Scientist: The target is the 4-phosphopantetheinyl transferase from Flavobacterium, with this sequence: MLLLYSKISEDAHDSIVKQYLNDFDQDFQKKILRYRRWQDSQLSLLGRLMLLKAFEEYGICGAEINNLEYNKFGKPFLKTKAVFFNISHSGDFVICAVSKKSEIGIDIEKMTAIDLADFKPQMTADEWSRVVESENKRTSFFEYWTQKEAVIKAHGHGLTLPLKSFEVLDNKTMIDGEDFYLKEIEINEEYKCYISQSIAIDEILIKEILIN

The starting minibinder is: MKSRVERLWEELDRLLARLERLRMEGAPEEEIEEVKDQLRSVVGRAPSEPVAEFYARRASVYGVEVER

The two are predicted to dock like this:
Amino acid sequence: MLLLYSKISEDAHDSIVKQYLNDFDQDFQKKILRYRRWQDSQLSLLGRLMLLKAFEEYGICGAEINNLEYNKFGKPFLKTKAVFFNISHSGDFVICAVSKKSEIGIDIEKMTAIDLADFKPQMTADEWSRVVESENKRTSFFEYWTQKEAVIKAHGHGLTLPLKSFEVLDNKTMIDGEDFYLKEIEINEEYKCYISQSIAIDEILIKEILIN
Amino acid sequence: MKSRVERLWEELDRLLARLERLRMEGAPEEEIEEVKDQLRSVVGRAPSEPVAEFYARRASVYGVEVER
């Protein structure tokens, strides 16, 4: 499994857009140009650029970046299934996970200050107790959240999964008789990141991508 | 009596389930966009910016982008 991540840079923004935006189809270009914040434009563009770099690593023709299709839930995929991928961003980071073996879910979150009571309605009693009784409640909450989101993205079977309908324990869960495995990805100490697949998670090659 | 935050989470979950159903049934794009606009409205009615971000993240998993 290959995992690429990048940090946004204000100083590099105009150069990145000028150099790379025209490599993508018109619909994607319009999306990038419609963002109000440059950060959102760059996060989205860097995500697509890292996917393109992953295609190169796997010997996939770069033109396939313009042949992405979207499933019923808007998740992009390659019709050929030459690779499976998922992209997530939060704060200043975007991360792209790629595998030849199985669908992937990845979720990254900057651990910001939150009021835990606002999220209790989405948690089981056991999940709530684990978070509020932990030594670091914020870290415990973001672990819970990123684990759930990663599983939901990996599941991708056309069913909306209520967050309370499953629990992650010891980096594993089960949804409708199918096992899902999880692994924490450590990118930056201010962020929580989890990946999930329905198969055992192989060795992950992690690369930071610097685009200027 | 359910809190405002609890009611908004429930509305979000109901709209996501409705979006899923419409997609599975092959509903017209106009009907799908109407549900997406309702999801964007839930994000806009969040009680705080942190909560709005999490509502937006939930919608994003299902292909609904909310500008923030």

Colleague: All structures and binding outcomes here are computed predictions, not measurements.

Scientist: What happens with aspartate 13 to tyrosine, in the binder's first helix?

Colleague: Asp13 hydrogen-bonds to the target's Gln122. The variant underperforms the starting design in silico. Tyrosine rests against Gln122 without that bond, and the binder's Leu16 and Glu20 lose their hydrogen bonds to the target's Thr160. The bulky ring may shift how the helix sits, so the starting design remains our template.

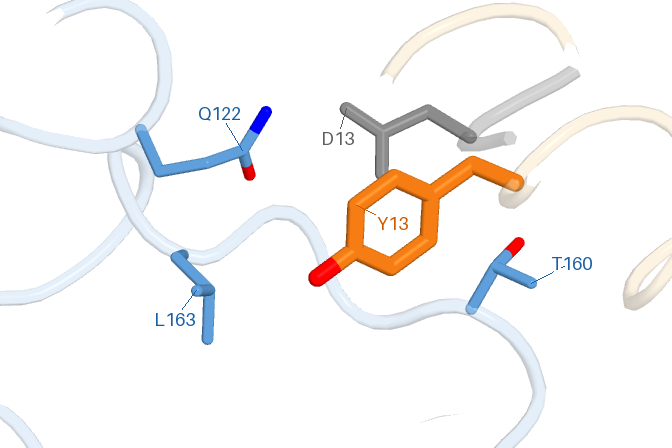
Aspartate 13 to tyrosine near the target's Gln122, Thr160 and Leu163, with the old side chain gray, the new one orange and target residues blue. Here and below, any dashes link polar atoms that lie close in one sampled model; the text goes by what most predictions agree on, which may be fewer bonds.

Scientist: And aspartate 13 to asparagine?

Colleague: That puts a neutral amide of similar size opposite the target's Gln122. It is predicted to be strongly deleterious. Asn13 still makes the hydrogen bond, so that bond alone is apparently not enough. The binder's Leu16 and Arg57 lose bonds to the target's Thr160 and Ser88, respectively. The missing charge may matter, though the contacts don't explain so large a drop.

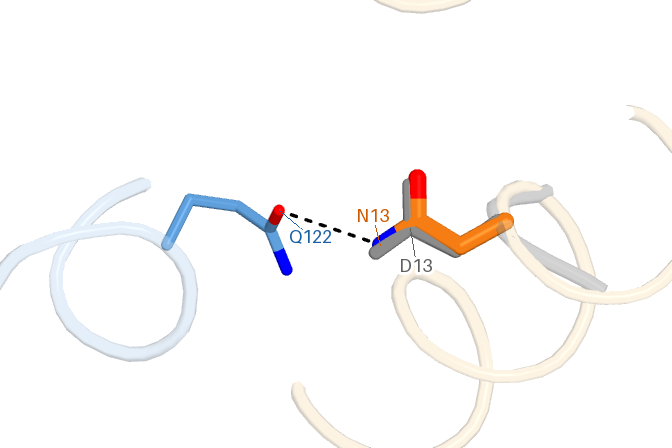
Aspartate 13 to asparagine beside the target's Gln122.

Scientist: What about valine 51 to histidine, in the third helix?

Colleague: Val51 lies against the target's Asp118. This variant underperforms by a wide margin in silico. Histidine hydrogen-bonds to Asp118 and reaches the target's Phe119, but the binder's Trp9 loses its bond to the Asp118 backbone and its packing on Pro121. The binder's Asp13 also lets go of Gln122. The larger ring probably crowds the first helix out of its best position.

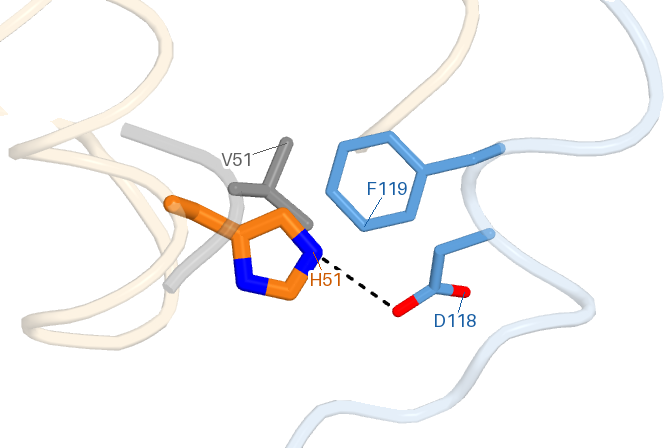
Valine 51 to histidine with the target's Asp118 and Phe119.

Scientist: How does glutamate 67 to alanine fare?

Colleague: Glu67, in the binder's tail, only grazes the target's Arg34, Tyr35 and Arg36. The swap is predicted to be neutral. Alanine makes no lasting contact, and although the binder's Arg57 loses some hydrogen bonds, the tail glutamate seems to contribute little. The template keeps Glu67.

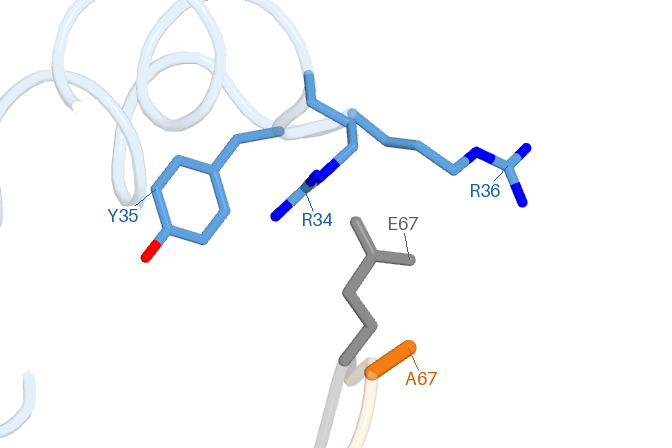
Glutamate 67 to alanine near the target's Arg34, Tyr35 and Arg36.

Scientist: Back in the first helix, what does glutamate 6 to leucine do?

Colleague: Glu6 sits against the target's Pro121. The leucine variant underperforms in silico. It touches the same proline and gains no new partner, while the binder's Arg57 loses its bonds to the target's Ser88 and Ile108 backbone. Those bonds also vanish in the neutral Ala67 variant, so they don't account for the result. Perhaps this spot is exposed enough to prefer a polar side chain.

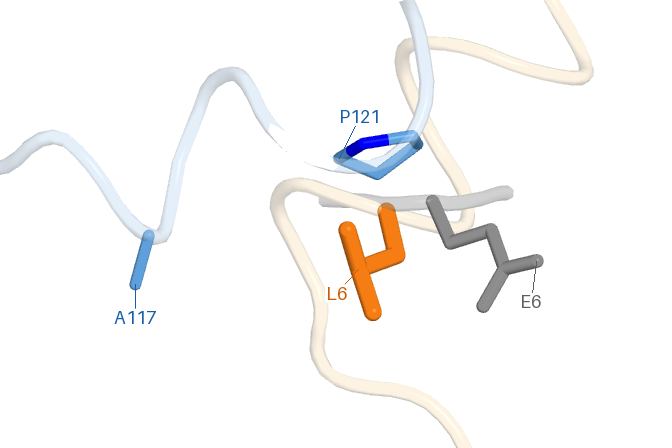
Glutamate 6 to leucine near the target's Ala117 and Pro121.

Scientist: And alanine 17 to leucine?

Colleague: Ala17 just brushes the target's Thr160. The prediction is neutral. Leucine is long enough to pack against Thr160, but that extra contact seems to add little, and the template keeps alanine.

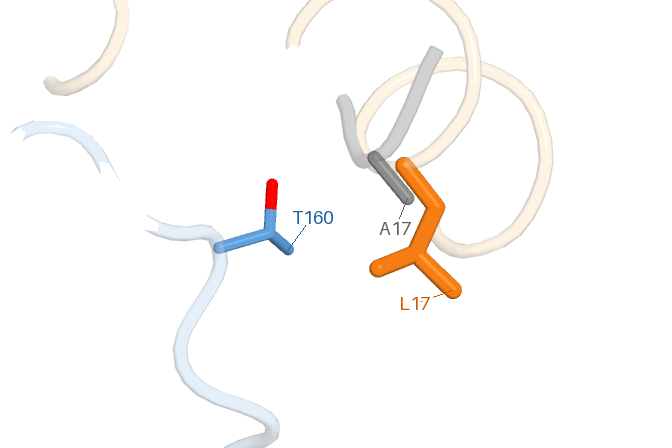
Alanine 17 to leucine beside the target's Thr160.

Scientist: One helical turn along, what about glutamate 20 to threonine?

Colleague: Glu20 packs against the target's Phe73, Leu159 and Thr160. It also hydrogen-bonds to the backbone of the latter two and to the Thr160 side chain. The swap is predicted to be beneficial, and this variant becomes the template. Thr20 simply rests on Thr160, and the binder's Leu16 and Gly63 lose backbone bonds to the target as well.

Scientist: Why would fewer contacts be favored?

Colleague: The contacts themselves don't say. One possibility is that tucking a charged, flexible glutamate against these loops costs more, in shed water and lost freedom, than its hydrogen bonds repay. A compact, neutral threonine would avoid much of that cost.

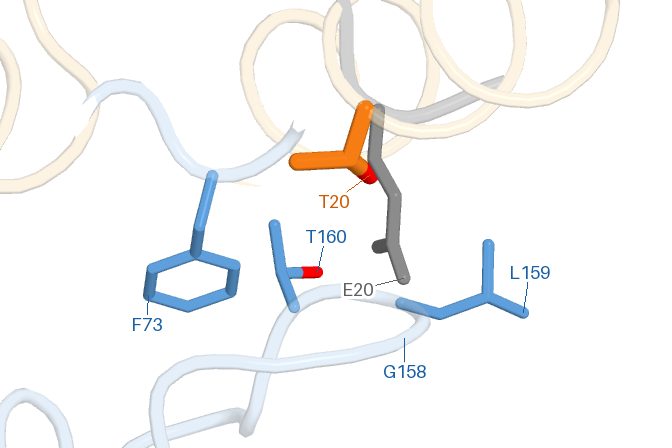
Glutamate 20 to threonine with the target's Phe73, Gly158, Leu159 and Thr160.

Scientist: With Thr20 in place, what comes of phenylalanine 54 to proline?

Colleague: Phe54, in the third helix, nestles among the target's Phe119, Phe141, Phe142 and Trp145. The swap is predicted to be severely deleterious, and no reliable bound arrangement emerges. Proline cannot reach far into that aromatic pocket, and it lacks the backbone NH that a helix needs. It probably distorts the helix that carries much of the interface.

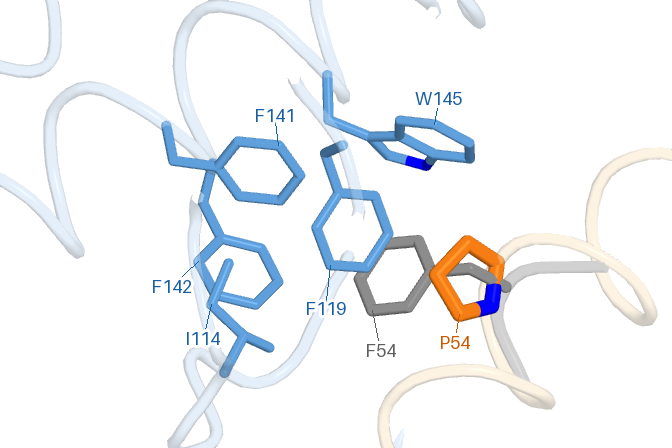
Phenylalanine 54 to proline, with the variant overlaid on the earlier design's pose, among the target's Ile114, Phe119, Phe141, Phe142 and Trp145.

Scientist: What about alanine 17 to serine?

Colleague: Ala17 still has only a glancing contact with the target's Thr160. In silico, the variant performs much like the template. Serine touches Thr160 just as lightly, and the binder's Gly63 regains its backbone bond to the target's Phe73. With leucine also neutral, position 17 looks like a tolerant edge of the interface. Alanine stays.

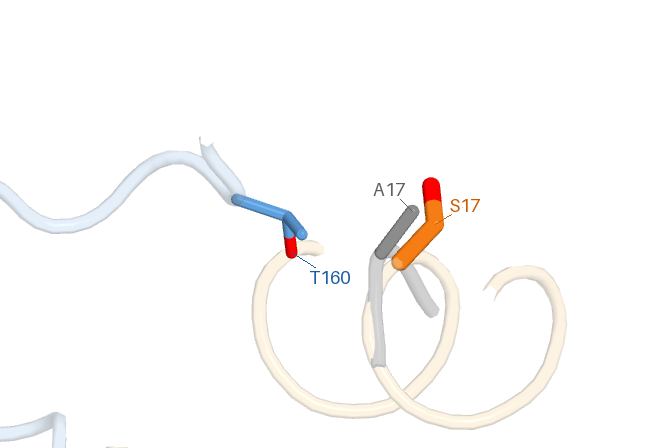
Alanine 17 to serine beside the target's Thr160.

Scientist: And aspartate 13 to glutamate?

Colleague: Asp13 holds its hydrogen bond to the target's Gln122 in this template too. The variant underperforms in silico. Glutamate keeps the charge but is a carbon longer, and it hardly meets Gln122. Taken with tyrosine and asparagine, this suggests the position needs both aspartate's short reach and its negative charge.

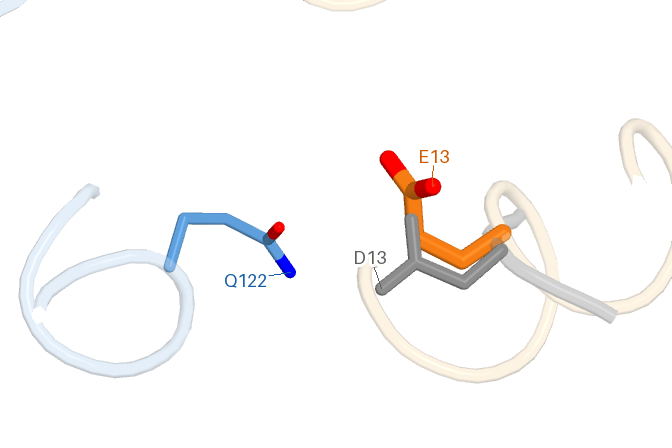
Aspartate 13 to glutamate beside the target's Gln122.

Scientist: What happens with glycine 63 to leucine, in the loop after the third helix?

Colleague: Gly63 skims the target's Phe73 and Gly74. The swap is predicted to be deleterious. Leucine packs against both and reaches the target's Lys75, while the binder's Glu65 settles against the target's Tyr35. The added contact evidently doesn't compensate. Glycine often ends a helix with backbone angles that other residues adopt poorly, so leucine may strain this turn.

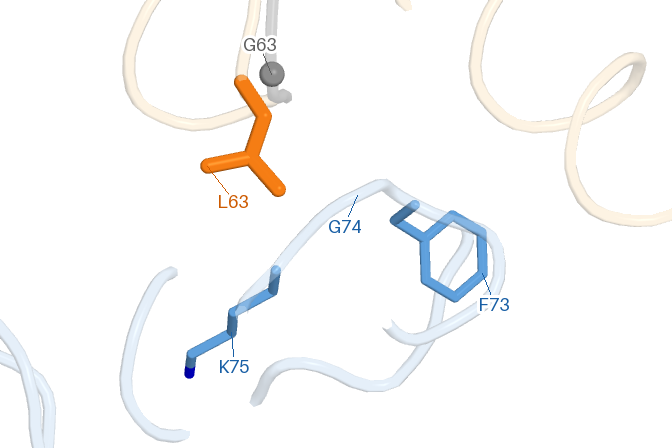
Glycine 63 to leucine with the target's Phe73, Gly74 and Lys75.

Scientist: How about valine 5 to asparagine?

Colleague: Val5, near the start of the first helix, leans on the target's Asp118. This one is predicted to be neutral. Asparagine hydrogen-bonds to the Asp118 backbone, and the binder's tail gains contacts with the target's Tyr35 and Arg36. Trading a nonpolar contact for a polar one seems to come out even, so the template keeps valine.

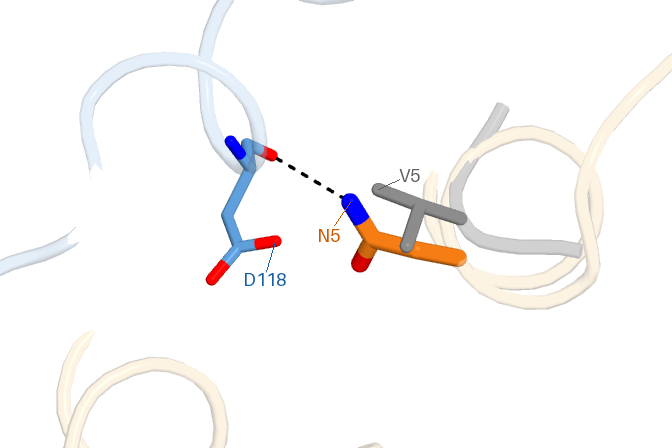
Valine 5 to asparagine beside the target's Asp118.

Scientist: And phenylalanine 54 to arginine?

Colleague: That replaces the ring seated among the target's Phe119, Phe141, Phe142 and Trp145. The variant roughly matches the template in silico. Arginine loses Phe142 but still packs against the other aromatics, and it forms a salt bridge with the target's Glu109. Its long chain and flat, charged tip likely substitute for the ring. Compared with proline, it suggests the position needs a large, helix-compatible residue, not necessarily an aromatic one. Phe54 stays.

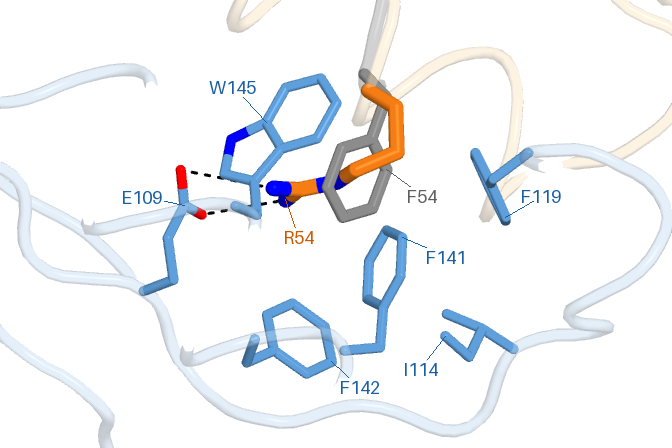
Phenylalanine 54 to arginine among the target's Glu109, Ile114, Phe119, Phe141, Phe142 and Trp145.

Scientist: Next door, what does glutamate 53 to tyrosine do?

Colleague: Glu53, also in the third helix, has no consistent contact with the target. The variant outperforms the template in silico and takes its place. Tyr53 packs against the target's Glu109 and hydrogen-bonds to both Glu109 and Ser90, and the binder's Glu65 gains packing on the target's Tyr35. Tyrosine likely suits this acidic patch because it can donate a hydrogen bond, and the swap also removes a negative charge from the neighborhood.

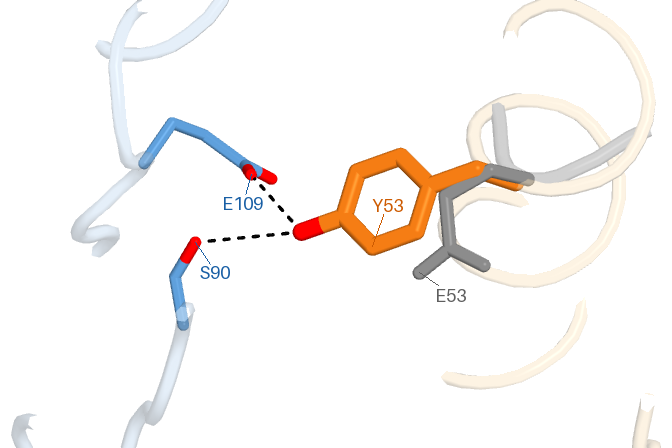
Glutamate 53 to tyrosine with the target's Ser90 and Glu109.

Scientist: With Thr20 and Tyr53 both in, what about arginine 23 to glutamine?

Colleague: Arg23, in the first helix, packs against the target's Lys72 and hydrogen-bonds to it through its own backbone. The swap is predicted to be neutral. Glutamine keeps those contacts, adds a bond to the Lys72 backbone and touches the target's Phe73. Meanwhile the binder's Tyr53 and Arg57 lose bonds to the target's Ser90 and Ser88, and Glu65 loses its bond to Tyr35. Gains and losses may cancel, and the template keeps arginine.

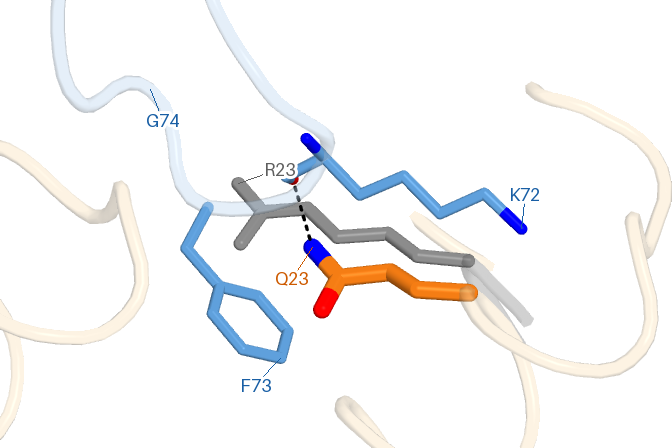
Arginine 23 to glutamine with the target's Lys72, Phe73 and Gly74.

Scientist: Which design comes out best overall?

Colleague: The one carrying glutamate 20 to threonine and glutamate 53 to tyrosine. It far outperforms the starting design in silico, and its interface is predicted with confidence. Its sequence is: MKSRVERLWEELDRLLARLTRLRMEGAPEEEIEEVKDQLRSVVGRAPSEPVAYFYARRASVYGVEVER

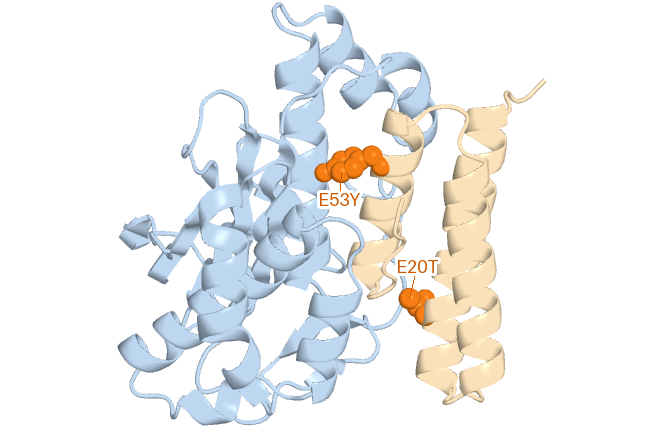
The whole final complex, with the target pale blue, the binder pale orange and the side chains that differ from the start as orange spheres.

Scientist: So what does this target want from a binder?

Colleague: The predictions favor large side chains against its aromatic patch. The binder's Trp9 and Phe54 both pack on the target's Phe119 and Trp145, and arginine can stand in at 54. They also favor positive charges and hydrogen-bond donors facing its acidic residues. The binder's Arg57 pairs with the target's Asp107 and Glu109, Arg58 pairs with Glu149, and Tyr53 bonds to Ser90 and Glu109. The binder's Tyr62 rests on the target's Phe73 and Thr160. Trp9, Arg57, Arg58 and Tyr62 are never swapped, so their importance is inferred from contacts alone.

Around that core, the predictions favor aspartate at binder position 13, compact threonine over glutamate at 20, valine at 51 and glycine at 63. Positions 5, 17, 23 and 67 tolerate the swaps tried. The predictions disfavor proline at 54, histidine at 51, leucine at 6 or 63, and even close relatives of aspartate at 13. Extra contacts alone are a poor guide here, since the side chain also has to suit the space and the backbone around it.